# Mutations in a minibinder against peptide deformylase

The target was peptide deformylase from *Synechococcus* sp.

Target sequence: MARSFAQLARSAEKSSSSIAVPKEPLETAPLDIHTLGDDALRGDARRIGKVDERVRDLARDMLRSMYTASGIGLAAPQVGVHQQLLVIDLDFETPSTPPLVLINPEITTCSASVDTYEEGCLSIPGVYLDVVRPTAIQLSFRDEMGRPRTMKADGLMARCIQHEMDHLRGVLFVDRVTDAGGLKKELKDHGFLATDVRPITP

Starting binder sequence: MVFRTRESLVRYLVPDNADFIEEALESSGDGVLLRLFERIERKVDNNESLSEEDIEDFKRIADFVYELLERQ

In silico complex, binder last:
Amino acid sequence: MARSFAQLARSAEKSSSSIAVPKEPLETAPLDIHTLGDDALRGDARRIGKVDERVRDLARDMLRSMYTASGIGLAAPQVGVHQQLLVIDLDFETPSTPPLVLINPEITTCSASVDTYEEGCLSIPGVYLDVVRPTAIQLSFRDEMGRPRTMKADGLMARCIQHEMDHLRGVLFVDRVTDAGGLKKELKDHGFLATDVRPITP
Amino acid sequence: MVFRTRESLVRYLVPDNADFIEEALESSGDGVLLRLFERIERKVDNNESLSEEDIEDFKRIADFVYELLERQ
Repeated sequence: MARSFAQLARSAEKSSSSIAVPKEPLETAPLDIHTLGDDALRGDARRIGKVDERVRDLARDMLRSMYTASGIGLAAPQVGVHQQLLVIDLDFETPSTPPLVLINPEITTCSASVDTYEEGCLSIPGVYLDVVRPTAIQLSFRDEMGRPRTMKADGLMARCIQHEMDHLRGVLFVDRVTDAGGLKKELKDHGFLATDVRPITP
Repeated sequence: MVFRTRESLVRYLVPDNADFIEEALESSGDGVLLRLFERIERKVDNNESLSEEDIEDFKRIADFVYELLERQ
């Protein structure tokens, strides 16, 4: 099982290398990122049928917007596009490392072991709270050229993929936070409403 | 997804990639970058603060390692 982002990036290298964009922040990002309270963040994203240049252009705009906001992952619903498209770059400040593009991703296996780590979301600026997730996953997806791929991920890559895939089902990380008091306080302190959270029940 | 600070991201990435980075730097023969990375790794292992210099050094190391691997 791949243990490092460098090994995972190499495994997906031929799928990600044709989509790279400059990582320096722009004065104005090409896409607006919707925030908690906006219904655009809620609901199931549609599968992408044809992976063509329009999809690649969207991925490039998403990457530029993600880098401008200093994010390591972004999902299309966050920019108002209800399609199953994710972009991830765990090393967003290192020019030569390629991004990862995931189209129509599906987790096929997840570990029984879980880990707790602090998460943040570009759609909920300033809010950081602990989330419990499986430590390792296996998934299938299509790359930016439409080629079918599979991947095993652990560590930060696994956590980031799961975080971004939740967006494709209208789930936000705050929906998974179990500390209700801490959640309400952090949301209020940053101008968000606890009533916009949709808690996940087992 | 977004991290609270640049430091918190680097602190997450270093242990996940330490063996890989060390092996790449050792095989390249670049003792300077290897010693810089080992200093950063030691700070992370000991829960010491990373300076802005440490963060920039990590970025240089990561960039170098990726470029090195692409040339192979």

All structures and binding effects described here were predicted by computation, and none was measured.

## Y to R at position 12, L to K at 13, A to V at 62

The first mutant combined Y to R at position 12, L to K at 13 and A to V at 62, and was predicted to bind far more weakly than the starting design, which remained the reference. In the binder's first helix, Y12 had rested against target Y117 and L156, while L13 grazed target L90 and L156. A62, in the third helix, had just reached target T94. The mutant could not be placed reliably on the target, leaving the cause unresolved.

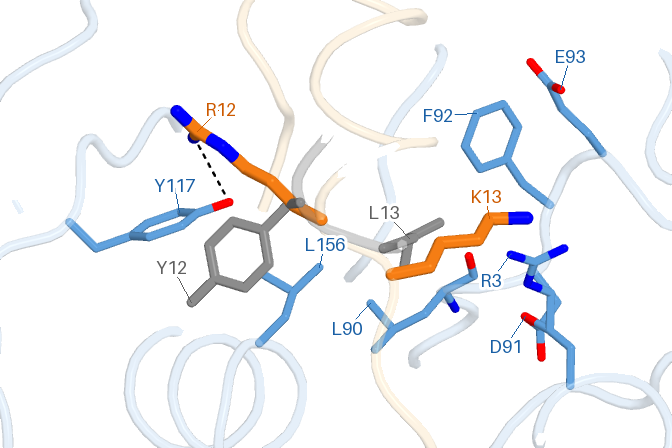
L to K at position 13 and Y to R at 12, with old side chains gray, new ones orange, and target residues, including L90, Y117 and L156, blue. The close-ups each come from a single predicted structure, whose polar contacts are dashed; the text goes by what most predictions agree on, which may be fewer bonds.

## F to M at position 3

Changing F to M at position 3, in the binder's N-terminal loop, was predicted to strengthen binding, and this mutant became the reference. Both side chains lay against target I72, Y117 and L156. Flexible methionine may have fitted this hydrophobic patch better than a rigid ring.

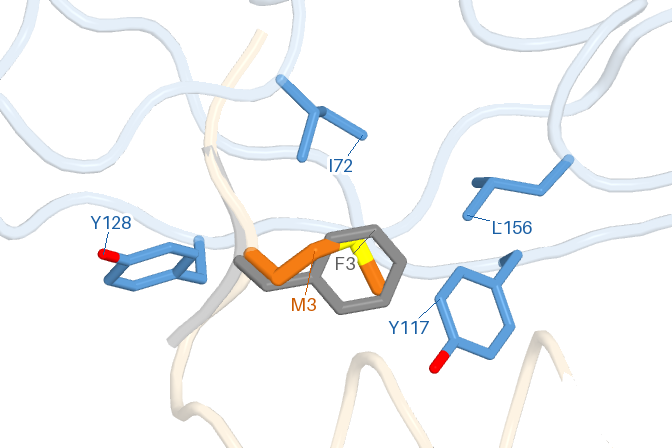
F to M at position 3, with target I72, Y117 and L156.

## Y to N at position 12, I to F at 21, E to H at 70

Together, Y to N at position 12, I to F at 21 and E to H at 70 left predicted binding about the same and were not kept. The smaller N12 retained target L156 but lost Y117 and G155. F21 made less contact with target F5, and H70 gave up an approach to target E13. New hydrogen bonds to target S4 and S96 may have compensated.

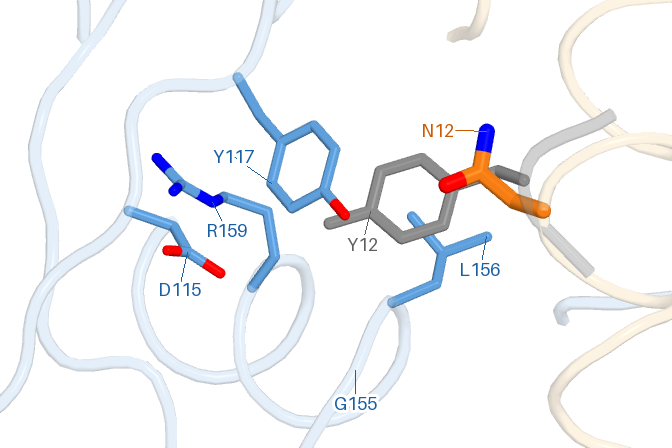
Y to N at position 12, with target Y117, G155 and L156.

## Y to F at position 66

With Y to F at position 66, in the third helix, the mutant came out slightly behind in the prediction and was dropped. Either ring met target A9, S96, T97 and P98. The hydroxyl may have suited this partly polar surface, although no lost hydrogen bond accounted for the difference.

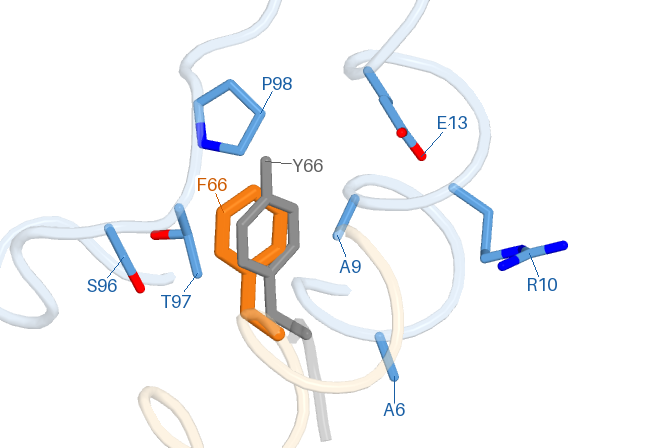
Y to F at position 66, with target A9, S96, T97 and P98.

## Y to R at position 12

Made alone, Y to R at position 12 was expected to give a stronger binder, which became the reference. R12 kept contact with target Y117 and L156, though not G155. Arginine can lay its long stem against such residues while its charged tip stays solvated, a possible advantage here. The result also suggested that the first mutant had suffered from K13, V62 or the combination.

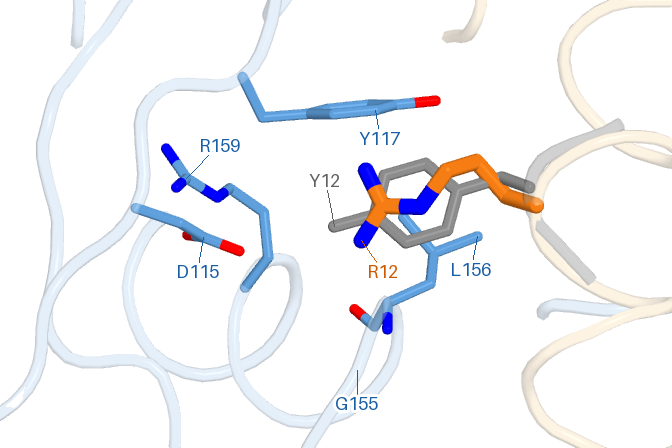
Y to R at position 12, with target Y117, G155 and L156.

## E to K at position 70

The mutation E to K at position 70, late in the third helix, was predicted to weaken binding greatly and was discarded. E70 had sat near the like-charged target E13, so reversing its charge might have seemed helpful. Yet K70 found no lasting partner, the binder shifted, and its R6 lost a salt bridge to target E93. The local contacts did not explain the shift.

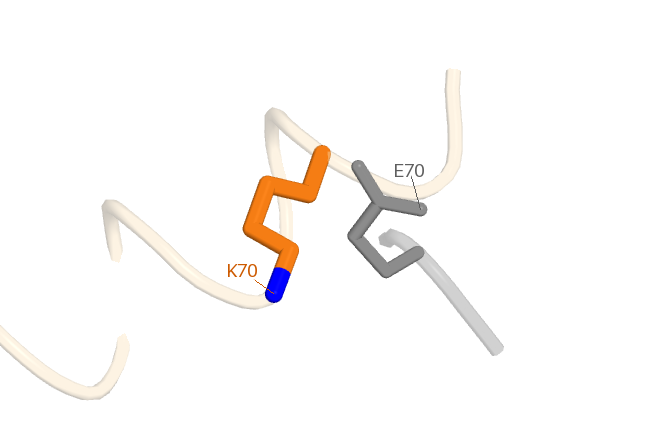
E to K at position 70, with the old binder overlaid on the new pose and no target residue near enough to draw.

## K to T at position 59

Substituting K to T at position 59, in the third helix, made little difference to predicted binding, so the reference stood. T59 still touched target E93 and also reached T94. A positive charge seemed dispensable here, despite the acidic neighbor.

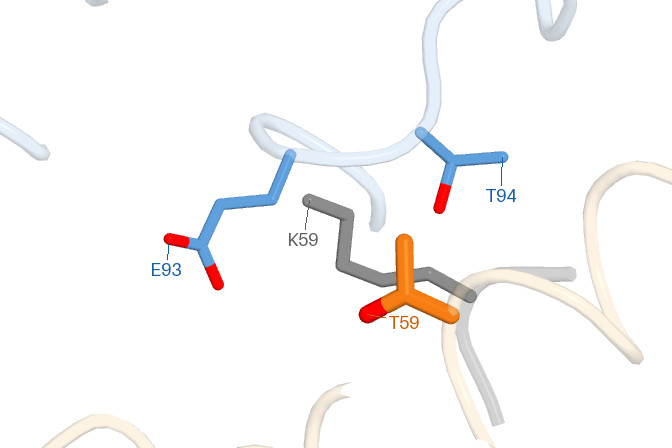
K to T at position 59, with target E93 and T94.

## V to K at position 2, F to Y at 58, K to H at 59

A mutant carrying V to K at position 2, F to Y at 58 and K to H at 59 came out ahead in the prediction and became the reference. K2 preserved the backbone hydrogen bond to target G120 and contact with L122, while adding contact with S70 and a hydrogen bond to the A69 backbone. H59 stayed against target E93 and hydrogen-bonded to T94. Neither residue at 58 steadily touched the target. The new hydrogen bonds plausibly helped, but no mutation could be credited individually.

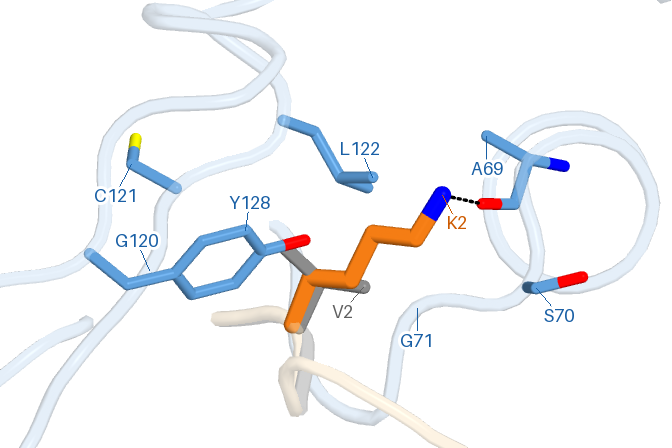
V to K at position 2, with target A69, S70, G120 and L122.

## D to Q at position 16, I to Y at 21, V to W at 65

Combining D to Q at position 16, I to Y at 21 and V to W at 65 was predicted to weaken binding, and the reference was retained. Like D16, Q16 hydrogen-bonded to the backbone of target L156. Y21 gained contact with target F5, and W65 with F5 and A6, while binder D63 lost target P95. Added contact did not ensure a better prediction, perhaps because the large rings crowded the same site.

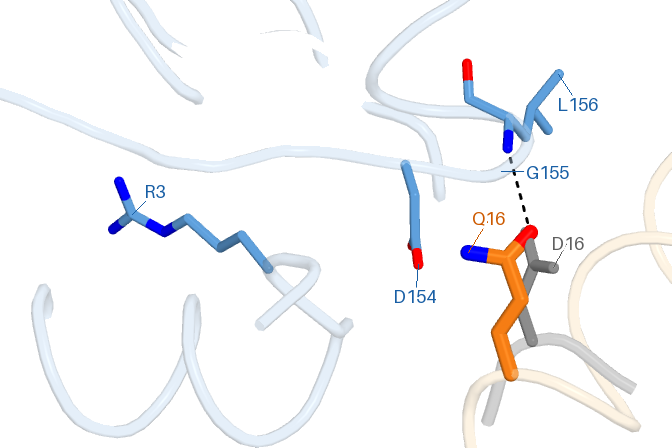
D to Q at position 16, with target R3, G155 and L156.

## R to K at position 6

Predicted binding was essentially unchanged by R to K at position 6, in the first helix, and the mutation was not adopted. Both residues formed a salt bridge with target E93, suggesting that either positive group could serve.

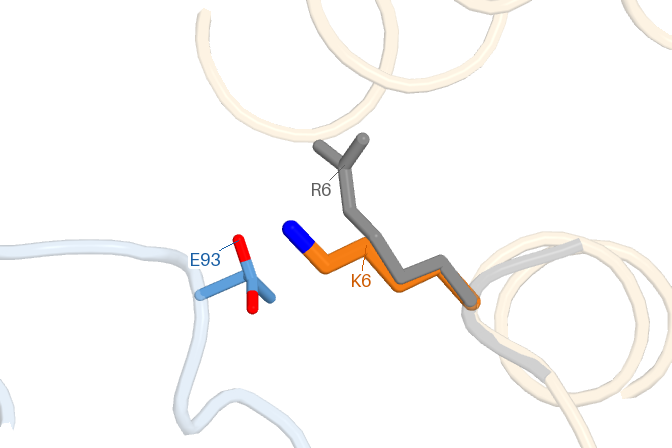
R to K at position 6, with target E93.

## R to Q at position 12, D to Q at 16, A to W at 62

The mutant with R to Q at position 12, D to Q at 16 and A to W at 62 was expected to be a stronger binder and took over as the reference. Q12 remained against target Y117 and L156, while Q16 lost the hydrogen bond to the L156 backbone. Whereas A62 had only brushed target F5 and T94, W62 lay against both and hydrogen-bonded to target D91. Its broad ring and NH donor offered a plausible explanation, although this mutation was not tested alone.

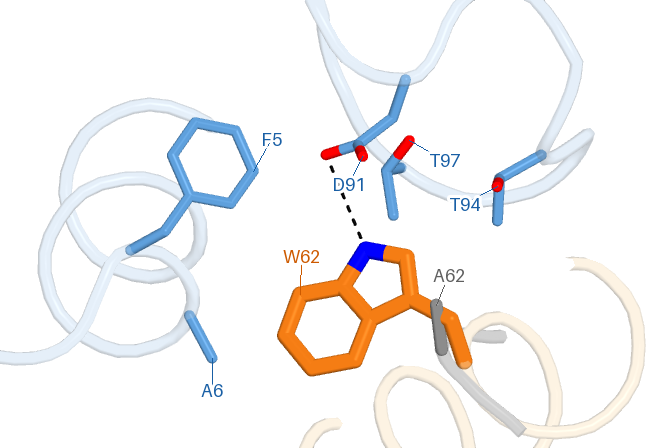
A to W at position 62, with target F5, D91 and T94.

## K to I at position 2

With K to I at position 2, the mutant came out about level in the prediction, and K2 stayed. I2 lost the hydrogen bond to target A69 but added contact with G71 and C121, possibly an even trade. The backbone hydrogen bond to target G120 persisted.

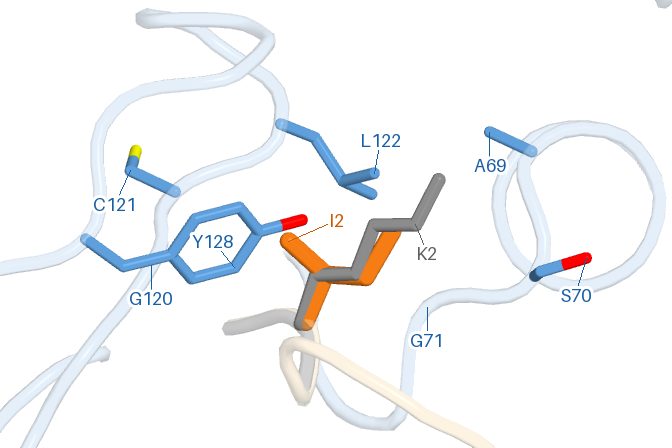
K to I at position 2, with target A69, G71, G120 and C121.

## Q to R at position 12, P to A at 15, D to E at 63

Introducing Q to R at position 12, P to A at 15 and D to E at 63 had little net effect on predicted binding, and none was carried forward. R12 kept contact with target Y117 and L156 but approached the like-charged R159. Position 15 still had no steady partner. The longer E63 retained a hydrogen bond to target S96 but lost the one to its backbone, a loss the mutant apparently tolerated.

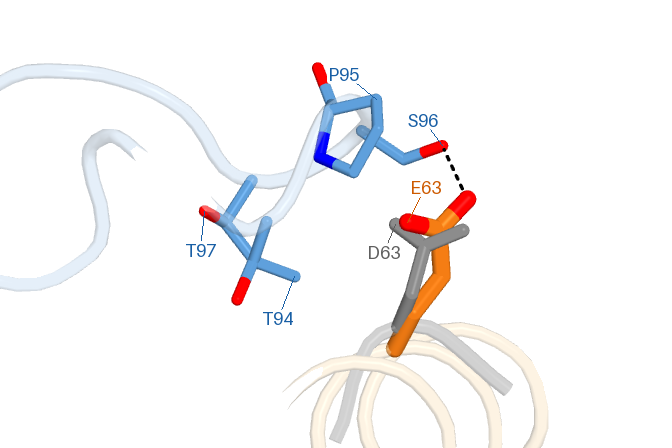
D to E at position 63, with target T94, P95 and S96.

## K to V at position 2, Q to Y at 12, H to K at 59

Three reversions, K to V at position 2, Q to Y at 12 and H to K at 59, put the mutant behind in the prediction, and the reference held. Y12 still met target Y117 and L156, but the hydrogen bonds to target A69 and T94 disappeared. Since I2 had managed without the A69 bond, and tyrosine had earlier trailed arginine, positions 12 and 59 were reasonable suspects.

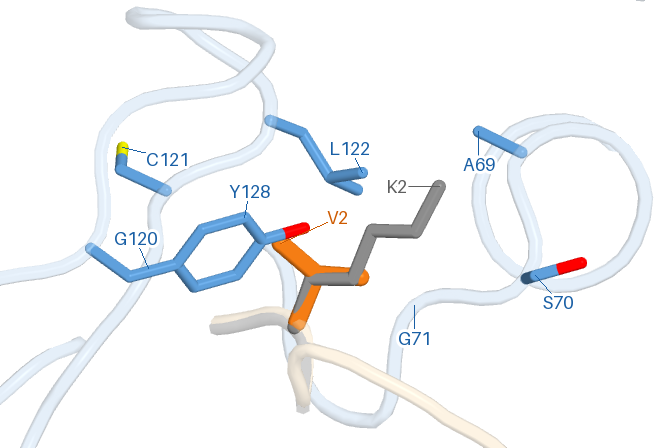
K to V at position 2, with target A69, G71, G120 and L122.

## Q to R at position 12

On its own, Q to R at position 12 left predicted binding about the same, so Q12 was kept. Both residues contacted target Y117 and L156, and arginine's proximity to target R159 carried no evident net cost. The earlier gain that accompanied Q12 therefore probably came from W62, Q16 or both.

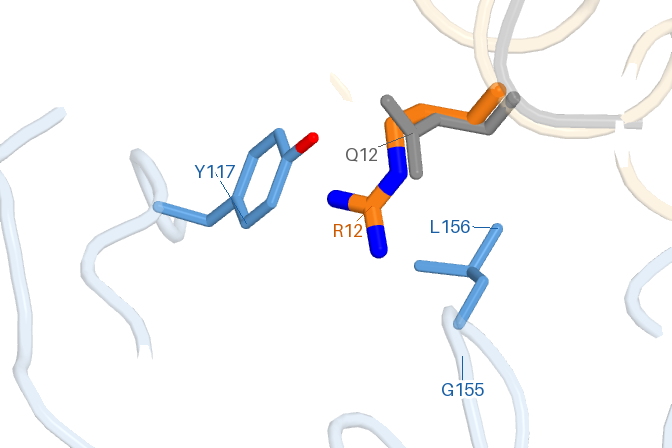
Q to R at position 12, with target Y117, G155 and L156.

## The final design and what the predictions favored

The best design carried K2, M3, Q12, Q16, Y58, H59 and W62, and was predicted to bind far more strongly than the start, with a confidently modelled interface.

Final sequence: MKMRTRESLVRQLVPQNADFIEEALESSGDGVLLRLFERIERKVDNNESLSEEDIEDYHRIWDFVYELLERQ

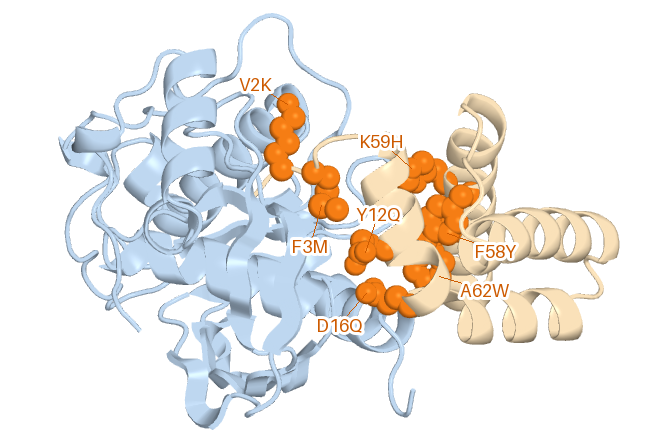
The final complex, with the target pale blue, the binder pale orange, and side chains differing from the start as orange spheres.

The predictions favored an N-terminal loop held by backbone hydrogen bonds, from binder M1 to target I72, G73 and E164, and from position 2 to target G120. Binder R4 paired with target E118, though neither M1 nor R4 was varied. Position 2 accepted lysine or isoleucine, and position 3 preferred methionine to phenylalanine.

In the first helix, either arginine or lysine at 6 suited target E93, and long polar glutamine or arginine at 12 suited target Y117 and L156. Binder L9 and L13 supplied hydrophobic contact with target I72, F92 and L90. In the third helix, the favored combination set H59, W62, D63, Y66 and E67 along the target loop from D91 to P98, mixing rings with hydrogen-bonding groups.

The predictions argued against lysine at 70 and, mildly, phenylalanine at 66. They also disfavored the combinations containing K13 with V62, or bulky rings at both 21 and 65, although those residues were never tested separately.